# An antibody Fv against pyridoxamine 5'-phosphate oxidase

The starting design is an antibody Fv that sits against an acidic helix and a nearby loop of pyridoxamine 5'-phosphate oxidase from Actinomycetes. All structures and outcomes here are computed predictions, untested by experiment.

Target: MKLDASGLEILAPEECLDLLASTPIGRIVFTDRALPAVQPVNFCLDEGTIVIRTAIGSKLAAAARNAVVAFEADEFDPATRTGWSVTAVGHARAASEPAEIKRLAALPLTPWAPGSHDHFIVMAPEQISGRRINQ

Starting design: VH: EVQLVQSGAEVKKPGSSVKVSCKASGGTFSNNGVSWVRQAPGQGLEWMGAINPTLGLLNYAQKFQGRVTITADESTSTAYMELSSLRSEDTAVYYCARGKYIVSWLEYWGQGTLVTVSS VL: NFMLTQPHSVSESPGKTVTISCTRSSGNIDSYFVQWYQQRPGSAPTTVIYENDERPSGVPDRFSGSIDSSSNSASLTISGLKTEDEADYYCQSRDSSARNGVFGGGTKLTVL

A model of the two together, with the target as the first chain:
Amino acid sequence: MKLDASGLEILAPEECLDLLASTPIGRIVFTDRALPAVQPVNFCLDEGTIVIRTAIGSKLAAAARNAVVAFEADEFDPATRTGWSVTAVGHARAASEPAEIKRLAALPLTPWAPGSHDHFIVMAPEQISGRRINQ
Amino acid sequence: EVQLVQSGAEVKKPGSSVKVSCKASGGTFSNNGVSWVRQAPGQGLEWMGAINPTLGLLNYAQKFQGRVTITADESTSTAYMELSSLRSEDTAVYYCARGKYIVSWLEYWGQGTLVTVSS
Amino acid sequence: NFMLTQPHSVSESPGKTVTISCTRSSGNIDSYFVQWYQQRPGSAPTTVIYENDERPSGVPDRFSGSIDSSSNSASLTISGLKTEDEADYYCQSRDSSARNGVFGGGTKLTVL
């Protein structure tokens, strides 16, 4: 077990992928008019790729033009005072090929609000890291 | 210290199914995954799939998708692997192993279960 | 998908050193951990190296693992060879997909 300077367990990339696969909610961090933006999203992990369903015209959709973004997911159990966080960095793009869009639409990503949410943002992690708080 | 104890050897006819059990003692596998690996006679190791019930993860190797079913019962610390539509090339020793991760680092291995498929 | 290629067999005399290679066909060898398993005839595999270069408790320090990014390979090195080291050795790694827990083809080590 490796620890960082603060005494948190450093997670292997393999465990980071398992944890991302196990949780439905994360945050995407992107640049909006030269400022950082953070947006909670429902996501899934599809063959190692982070997939987010969103509306056309959203700030996120506008930013996903092969730009570098960050993604974070976590879970914390206050009863045991334990938890984990995972961060990924990579390039985000909008899915544009009709066959890809059809395949992504079959994923278990329920639209959060009424209306058309047929726009998909995909991000392959180029860097992935994580930490665990153990009691 | 974790021990994995598997069910006994089986002889099966082609077209039937087999279900192998793997019971953990001296610990649990609720914090870790259970992988299934097979080895045909004189051949190498082949990963079949894994389950981690605590994380809600279940993955199958593409080769076995549609024929393999992996389940677990946390209350009895027992995992199961069922392989259907058996063929003679499914004759192998089937191992369970406790994995640190869903796919890799198989820390503790069961003793193996020989499954023979013959007419 | 990717493959891990090992030599079919290696042999060496007691007391000498042997190195078993494990070459990855696509993707980077250093992106995911490599494990090494030992299997003696008639026995279940046991882990001799995990996380590239770590030894489980009870594995002697004459077993070592290494990664060579330039050749995209991992190596298991056994120094001070003993006759009980005669076994099959398998490397294992993965890719980003949770469906690719790949083993190498195995290397038969003979100690003569």

Numbering runs sequentially along each chain and follows no antibody scheme.

On the target helix, heavy Leu55 rests against Ser22, and heavy Leu57 against Asp18, Ala21 and Ser22. Heavy Tyr101 covers Glu14 and Glu15, and heavy Ile102 makes a backbone hydrogen bond to Asp18. Light Tyr32, Phe33 and Arg94 gather around target Glu14, while light Ser97 and Arg99 reach Glu47 in the target loop.

Each mutant is compared with its parent, the best design so far.

## Light CDR2 and CDR3

Mutating light Asn52 to Asp ranks far worse. This CDR2 asparagine has no lasting contact with the target, yet the mutant cannot be placed with confidence. Added negative charge may be unwelcome near an acidic surface, though no direct contact explains the result.

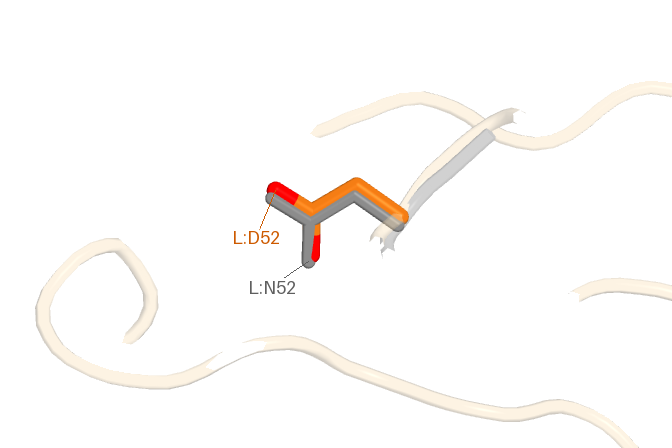
Light Asn52 to Asp is overlaid on the parent's pose, old side chain gray and new orange, with target residues, elsewhere blue, too distant to draw. Here and below, any dashes link polar atoms that lie close in one sampled model; some don't hold up in repeat predictions, and the text doesn't count them.

Light Arg99 to Gly also ranks far worse. The arginine, in CDR3, forms a salt bridge with target Glu47, and with glycine no reliable pose emerges. The lost charge pair and a more flexible loop are both plausible causes.

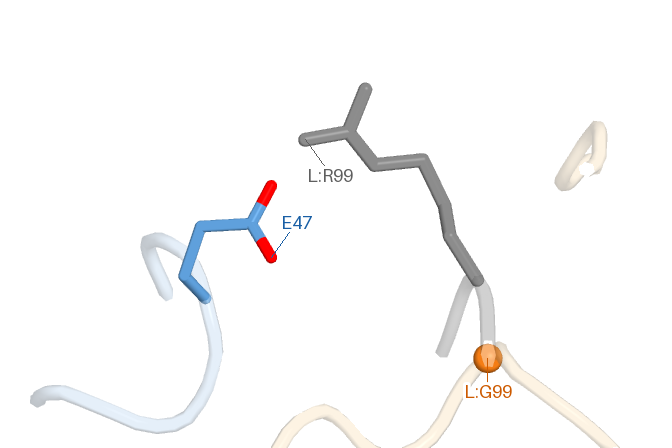
Light Arg99 to Gly is overlaid on the parent's pose beside target Glu47.

## The loops around the target helix

With heavy Pro53 changed to Leu, the design ranks far worse. This CDR2 proline makes no steady target contact, so the contacts do not explain why the mutant's placement becomes uncertain. Proline restricts the backbone and may help shape the loop in this particular parent.

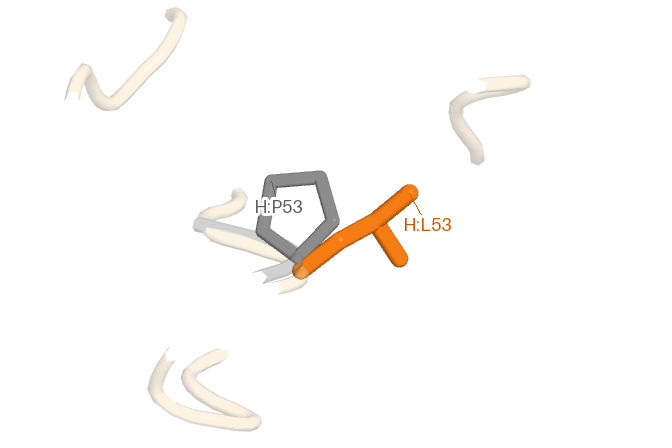
Heavy Pro53 to Leu is overlaid on the parent's pose, with no target residue near enough to draw.

A mutant combining heavy Ser104 to Ala, light Arg94 to Leu and light Ser97 to Pro ranks far worse. In the parent's CDR3 loops, heavy Ser104 grazes target Glu14, light Arg94 lies against it, and light Ser97 hydrogen-bonds to target Glu47. The mutant finds no dependable pose. Each mutation removes a polar group near a carboxylate, which probably suits this surface poorly, but none can be blamed individually.

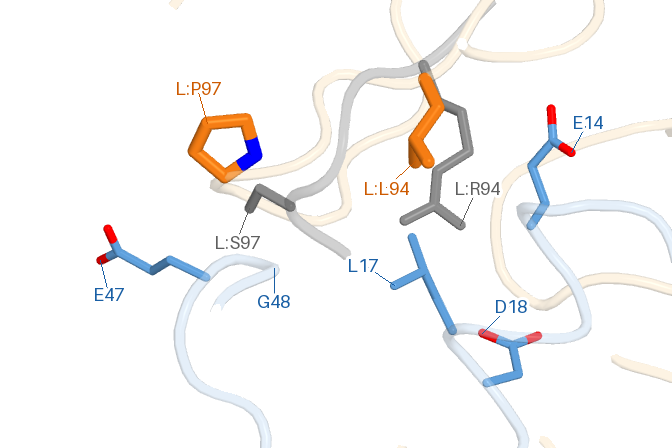
Light Arg94 to Leu and light Ser97 to Pro appear with target Glu14, Leu17, Asp18, Glu47 and Gly48.

Heavy Leu57 to Thr ranks far worse. From CDR2, the leucine spans target Asp18, Ala21 and Ser22, whereas the mutant has no convincing fit. Threonine, shorter and more polar, may be unable to cover that stretch of helix.

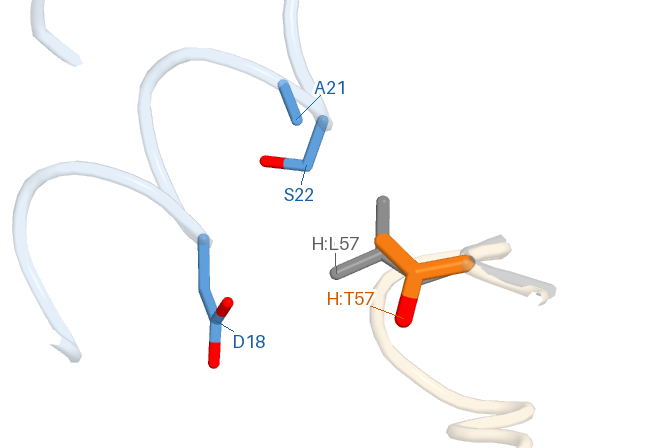
Heavy Leu57 to Thr is overlaid on the parent's pose against target Asp18, Ala21 and Ser22.

Changing heavy Tyr101 to Lys gives a mutant that ranks far worse. The CDR3 tyrosine lies against target Glu14 and Glu15, and lysine leaves the pose unresolved. Although a positive charge complements glutamates, the broad aromatic ring seems to matter more here.

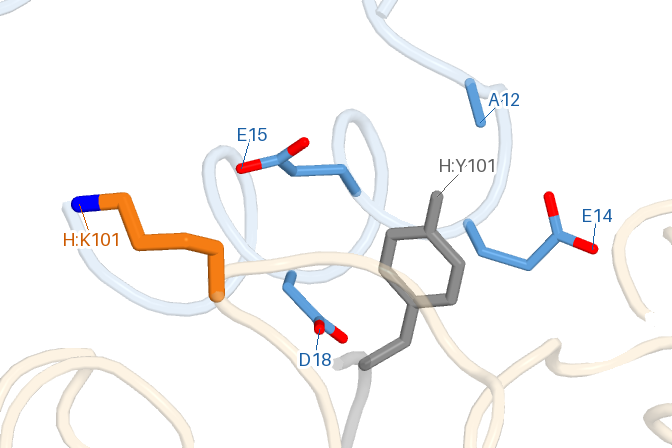
Heavy Tyr101 to Lys is overlaid on the parent's pose with target Ala12, Glu14, Glu15 and Asp18.

Heavy Asn52 to Lys ranks better and becomes the parent. Where the CDR2 asparagine has no steady partner, the longer, positive lysine forms a salt bridge with target Asp18, a likely source of the gain. Heavy Leu55 also picks up target Asp18 and Leu19, and heavy Ser104 now hydrogen-bonds to Glu14. In exchange, light Tyr32 leaves target Leu17 and light Ser97 loses its bond to Glu47.

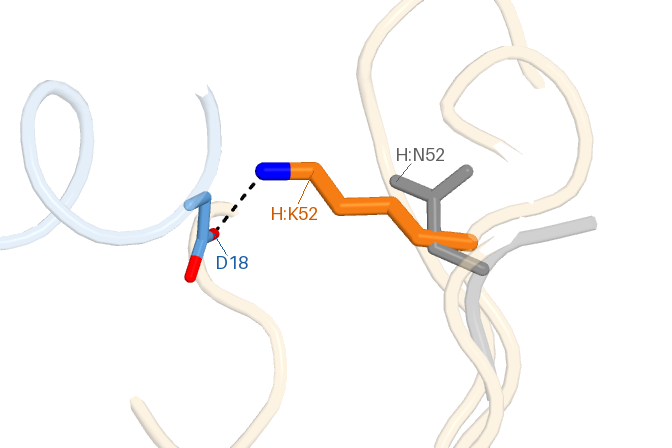
Heavy Asn52 to Lys appears with target Asp18.

## The light chain's side of the interface

Returning heavy Lys52 to Asn, together with light Tyr32 to Gly and light Ser96 to Asn, ranks worse. The salt bridge to target Asp18 disappears, and the glycine in CDR1 only brushes target Glu14, against which the tyrosine packs. Light Ser96 hydrogen-bonds to target Glu47 and, backbone to backbone, to Gly48; asparagine instead rests on Leu17.

Elsewhere, heavy Lys100 gains salt bridges to target Glu9 and Glu15, but heavy Leu55 and Ile102 stop packing against Asp18, and heavy Ser104 loses its bond to Glu14. Giving up the lysine probably contributes, though the mutations' shares cannot be separated. The parent keeps heavy Lys52.

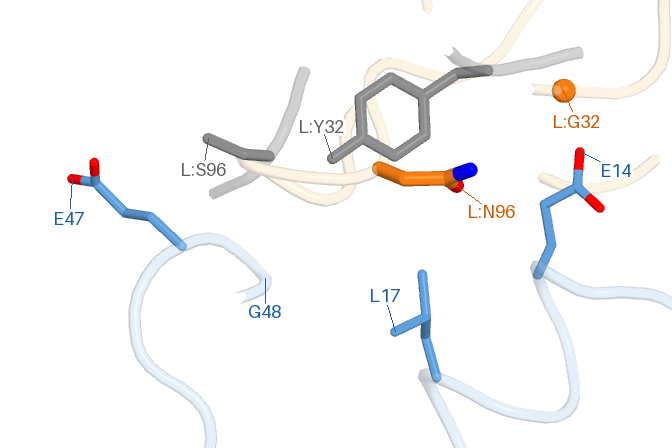
Light Ser96 to Asn and light Tyr32 to Gly appear with target Glu14, Leu17, Glu47 and Gly48.

Light Asn52 to Asp, now made in this parent, again ranks far worse. The asparagine still has no stable target contact, and the mutant again lacks a trustworthy pose. The repeat fits the idea of charge repulsion without proving it.

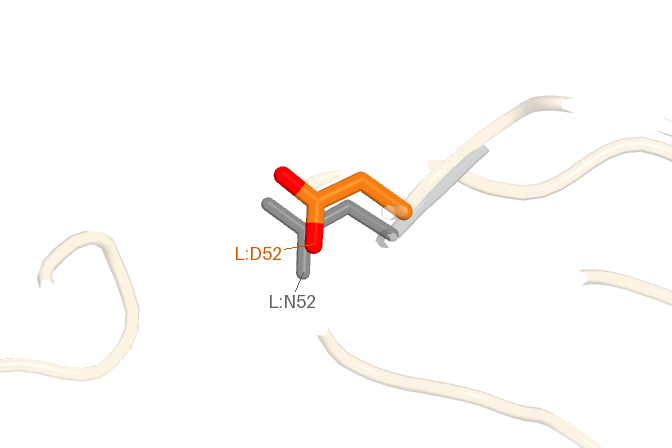
Light Asn52 to Asp appears with no target residue close enough to draw.

## The heavy loops along the helix

Heavy Trp105 to Pro ranks about the same and is not carried forward. Neither residue steadily touches the target from this CDR3 position, which may be why so drastic a swap is tolerated. Other changes appear to balance: light Tyr32 regains target Pro13 and Leu17, and light Ser97 regains Glu47, while heavy Ser104 and light Ser96 lose their hydrogen bonds to target Glu14 and Gly48, respectively.

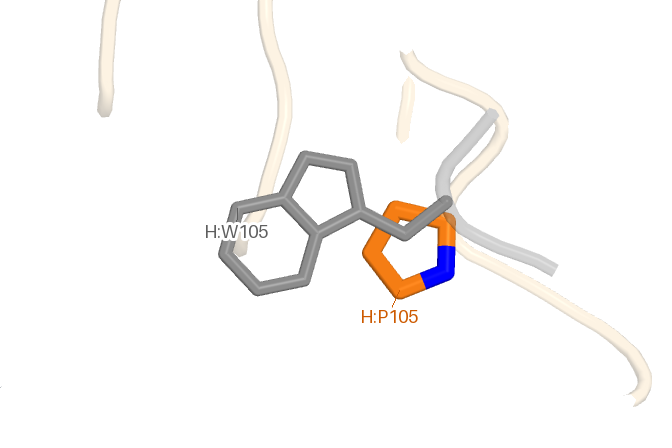
Heavy Trp105 to Pro appears with no target residue within drawing distance.

Next door, heavy Ser104 to His ranks far worse. The serine hydrogen-bonds to target Glu14, while the histidine mutant cannot be positioned reliably. An imidazole ring may be too bulky for a spot that suits a small hydroxyl.

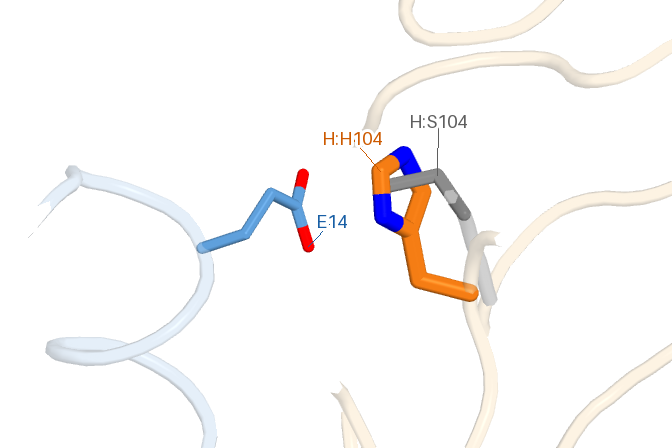
Heavy Ser104 to His appears beside target Glu14.

Mutating heavy Leu57 to Met likewise ranks far worse. Leucine's packing against target Asp18, Ala21 and Ser22 gives way to an uncertain pose. Since flexible, hydrophobic methionine fares poorly, as does threonine, the position seems to depend on leucine's particular length and branching.

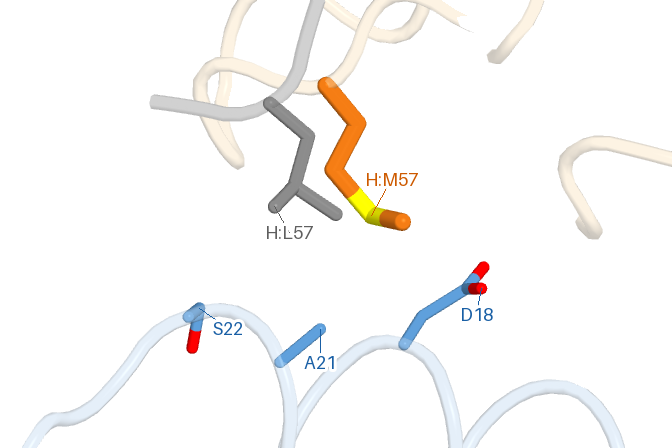
Heavy Leu57 to Met appears with target Asp18, Ala21 and Ser22.

## Light CDR3 and the target loop

With light Asn100 changed to Tyr, the design ranks better and becomes the parent. Neither residue makes a steady target contact, but the Fv shifts its pose. Heavy Lys52 moves its salt bridge from target Asp18 to Glu15, heavy Asn31 gains a hydrogen bond to Arg132 on a target strand, and heavy Leu57 reaches Leu19. Heavy Leu55 leaves target Asp18 and Ser22. The benefit appears indirect, perhaps because the larger ring changes how the binder's loops sit together.

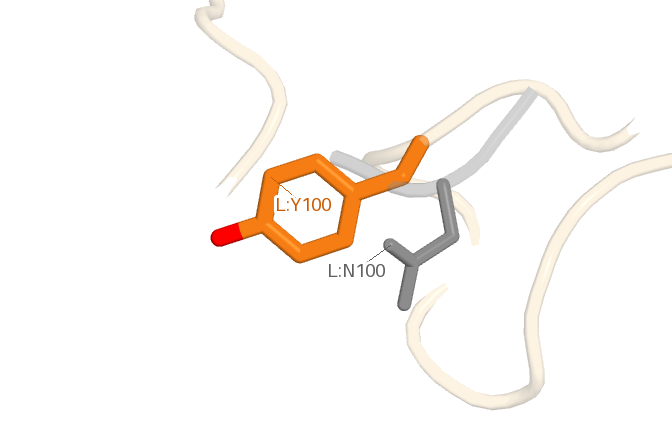
Light Asn100 to Tyr is shown with the earlier binder overlaid on the mutant's pose and no target residue near enough to draw.

The combination of heavy Pro53 to Leu, light Phe33 to Tyr and light Ser96 to His ranks better, and all three mutations are kept. Light His96 preserves serine's packing and backbone hydrogen bond with target Glu47 and adds a hydrogen bond to Asp46, plausibly through its longer reach. Light Tyr33 lies against target Glu14, as phenylalanine does, and heavy Asn59 gains a hydrogen bond to target Ser22.

Heavy Leu53, like the proline, has no steady contact. Alone in the starting design it ranks far worse, so either its effect depends on context or its companions outweigh it. No single mutation can take the credit.

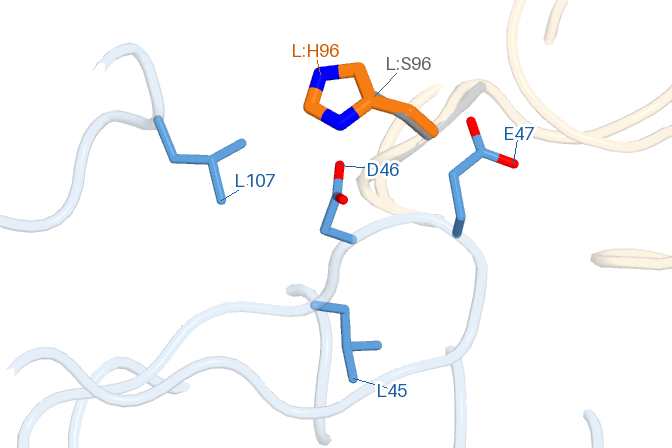
Light Ser96 to His appears with target Leu45, Asp46, Glu47 and Leu107.

## The whole interface

The best design carries heavy Lys52 and Leu53 with light Tyr33, His96 and Tyr100. It ranks far better than the start, and its interface is predicted with confidence.

Best design: VH: EVQLVQSGAEVKKPGSSVKVSCKASGGTFSNNGVSWVRQAPGQGLEWMGAIKLTLGLLNYAQKFQGRVTITADESTSTAYMELSSLRSEDTAVYYCARGKYIVSWLEYWGQGTLVTVSS VL: NFMLTQPHSVSESPGKTVTISCTRSSGNIDSYYVQWYQQRPGSAPTTVIYENDERPSGVPDRFSGSIDSSSNSASLTISGLKTEDEADYYCQSRDHSARYGVFGGGTKLTVL

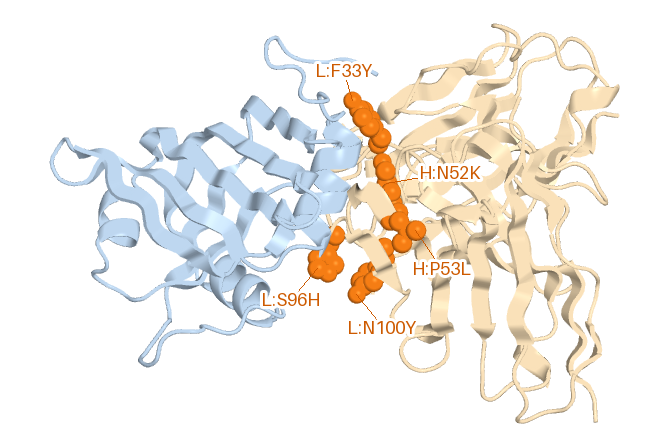
The whole complex shows the target in pale blue and the binder in pale orange, with side chains that differ from the start as orange spheres.

The predictions favor positive charges and hydrogen-bond donors placed precisely against the acidic helix. Heavy Lys52 and Lys100 pair with target Glu15, light Arg94 pairs with Glu14 and Asp18, and the small heavy Ser104 bonds to Glu14. They also favor close packing: aromatic rings at heavy 101 and light 33 against target Glu14, and heavy Leu55, Leu57 and Ile102 along target Asp18 and Leu19.

Around target Asp46 to Gly48, the favored partners are polar or positive, namely light Arg24, Asn28, Ser31, Tyr32 and His96. Light Arg99 matters in the starting pose, but light Arg24 supplies the salt bridge to target Glu47 in the best design. Tyrosine at light 100 is favored without a steady contact of its own, in a pose that brings heavy Asn31 to target Arg132.

The predictions disfavor aspartate at light 52, threonine or methionine at heavy 57, histidine at heavy 104, and stripping polar side chains from the CDR3 loops. Even against this acidic surface, they disfavor trading the ring of heavy Tyr101 for a lysine's charge.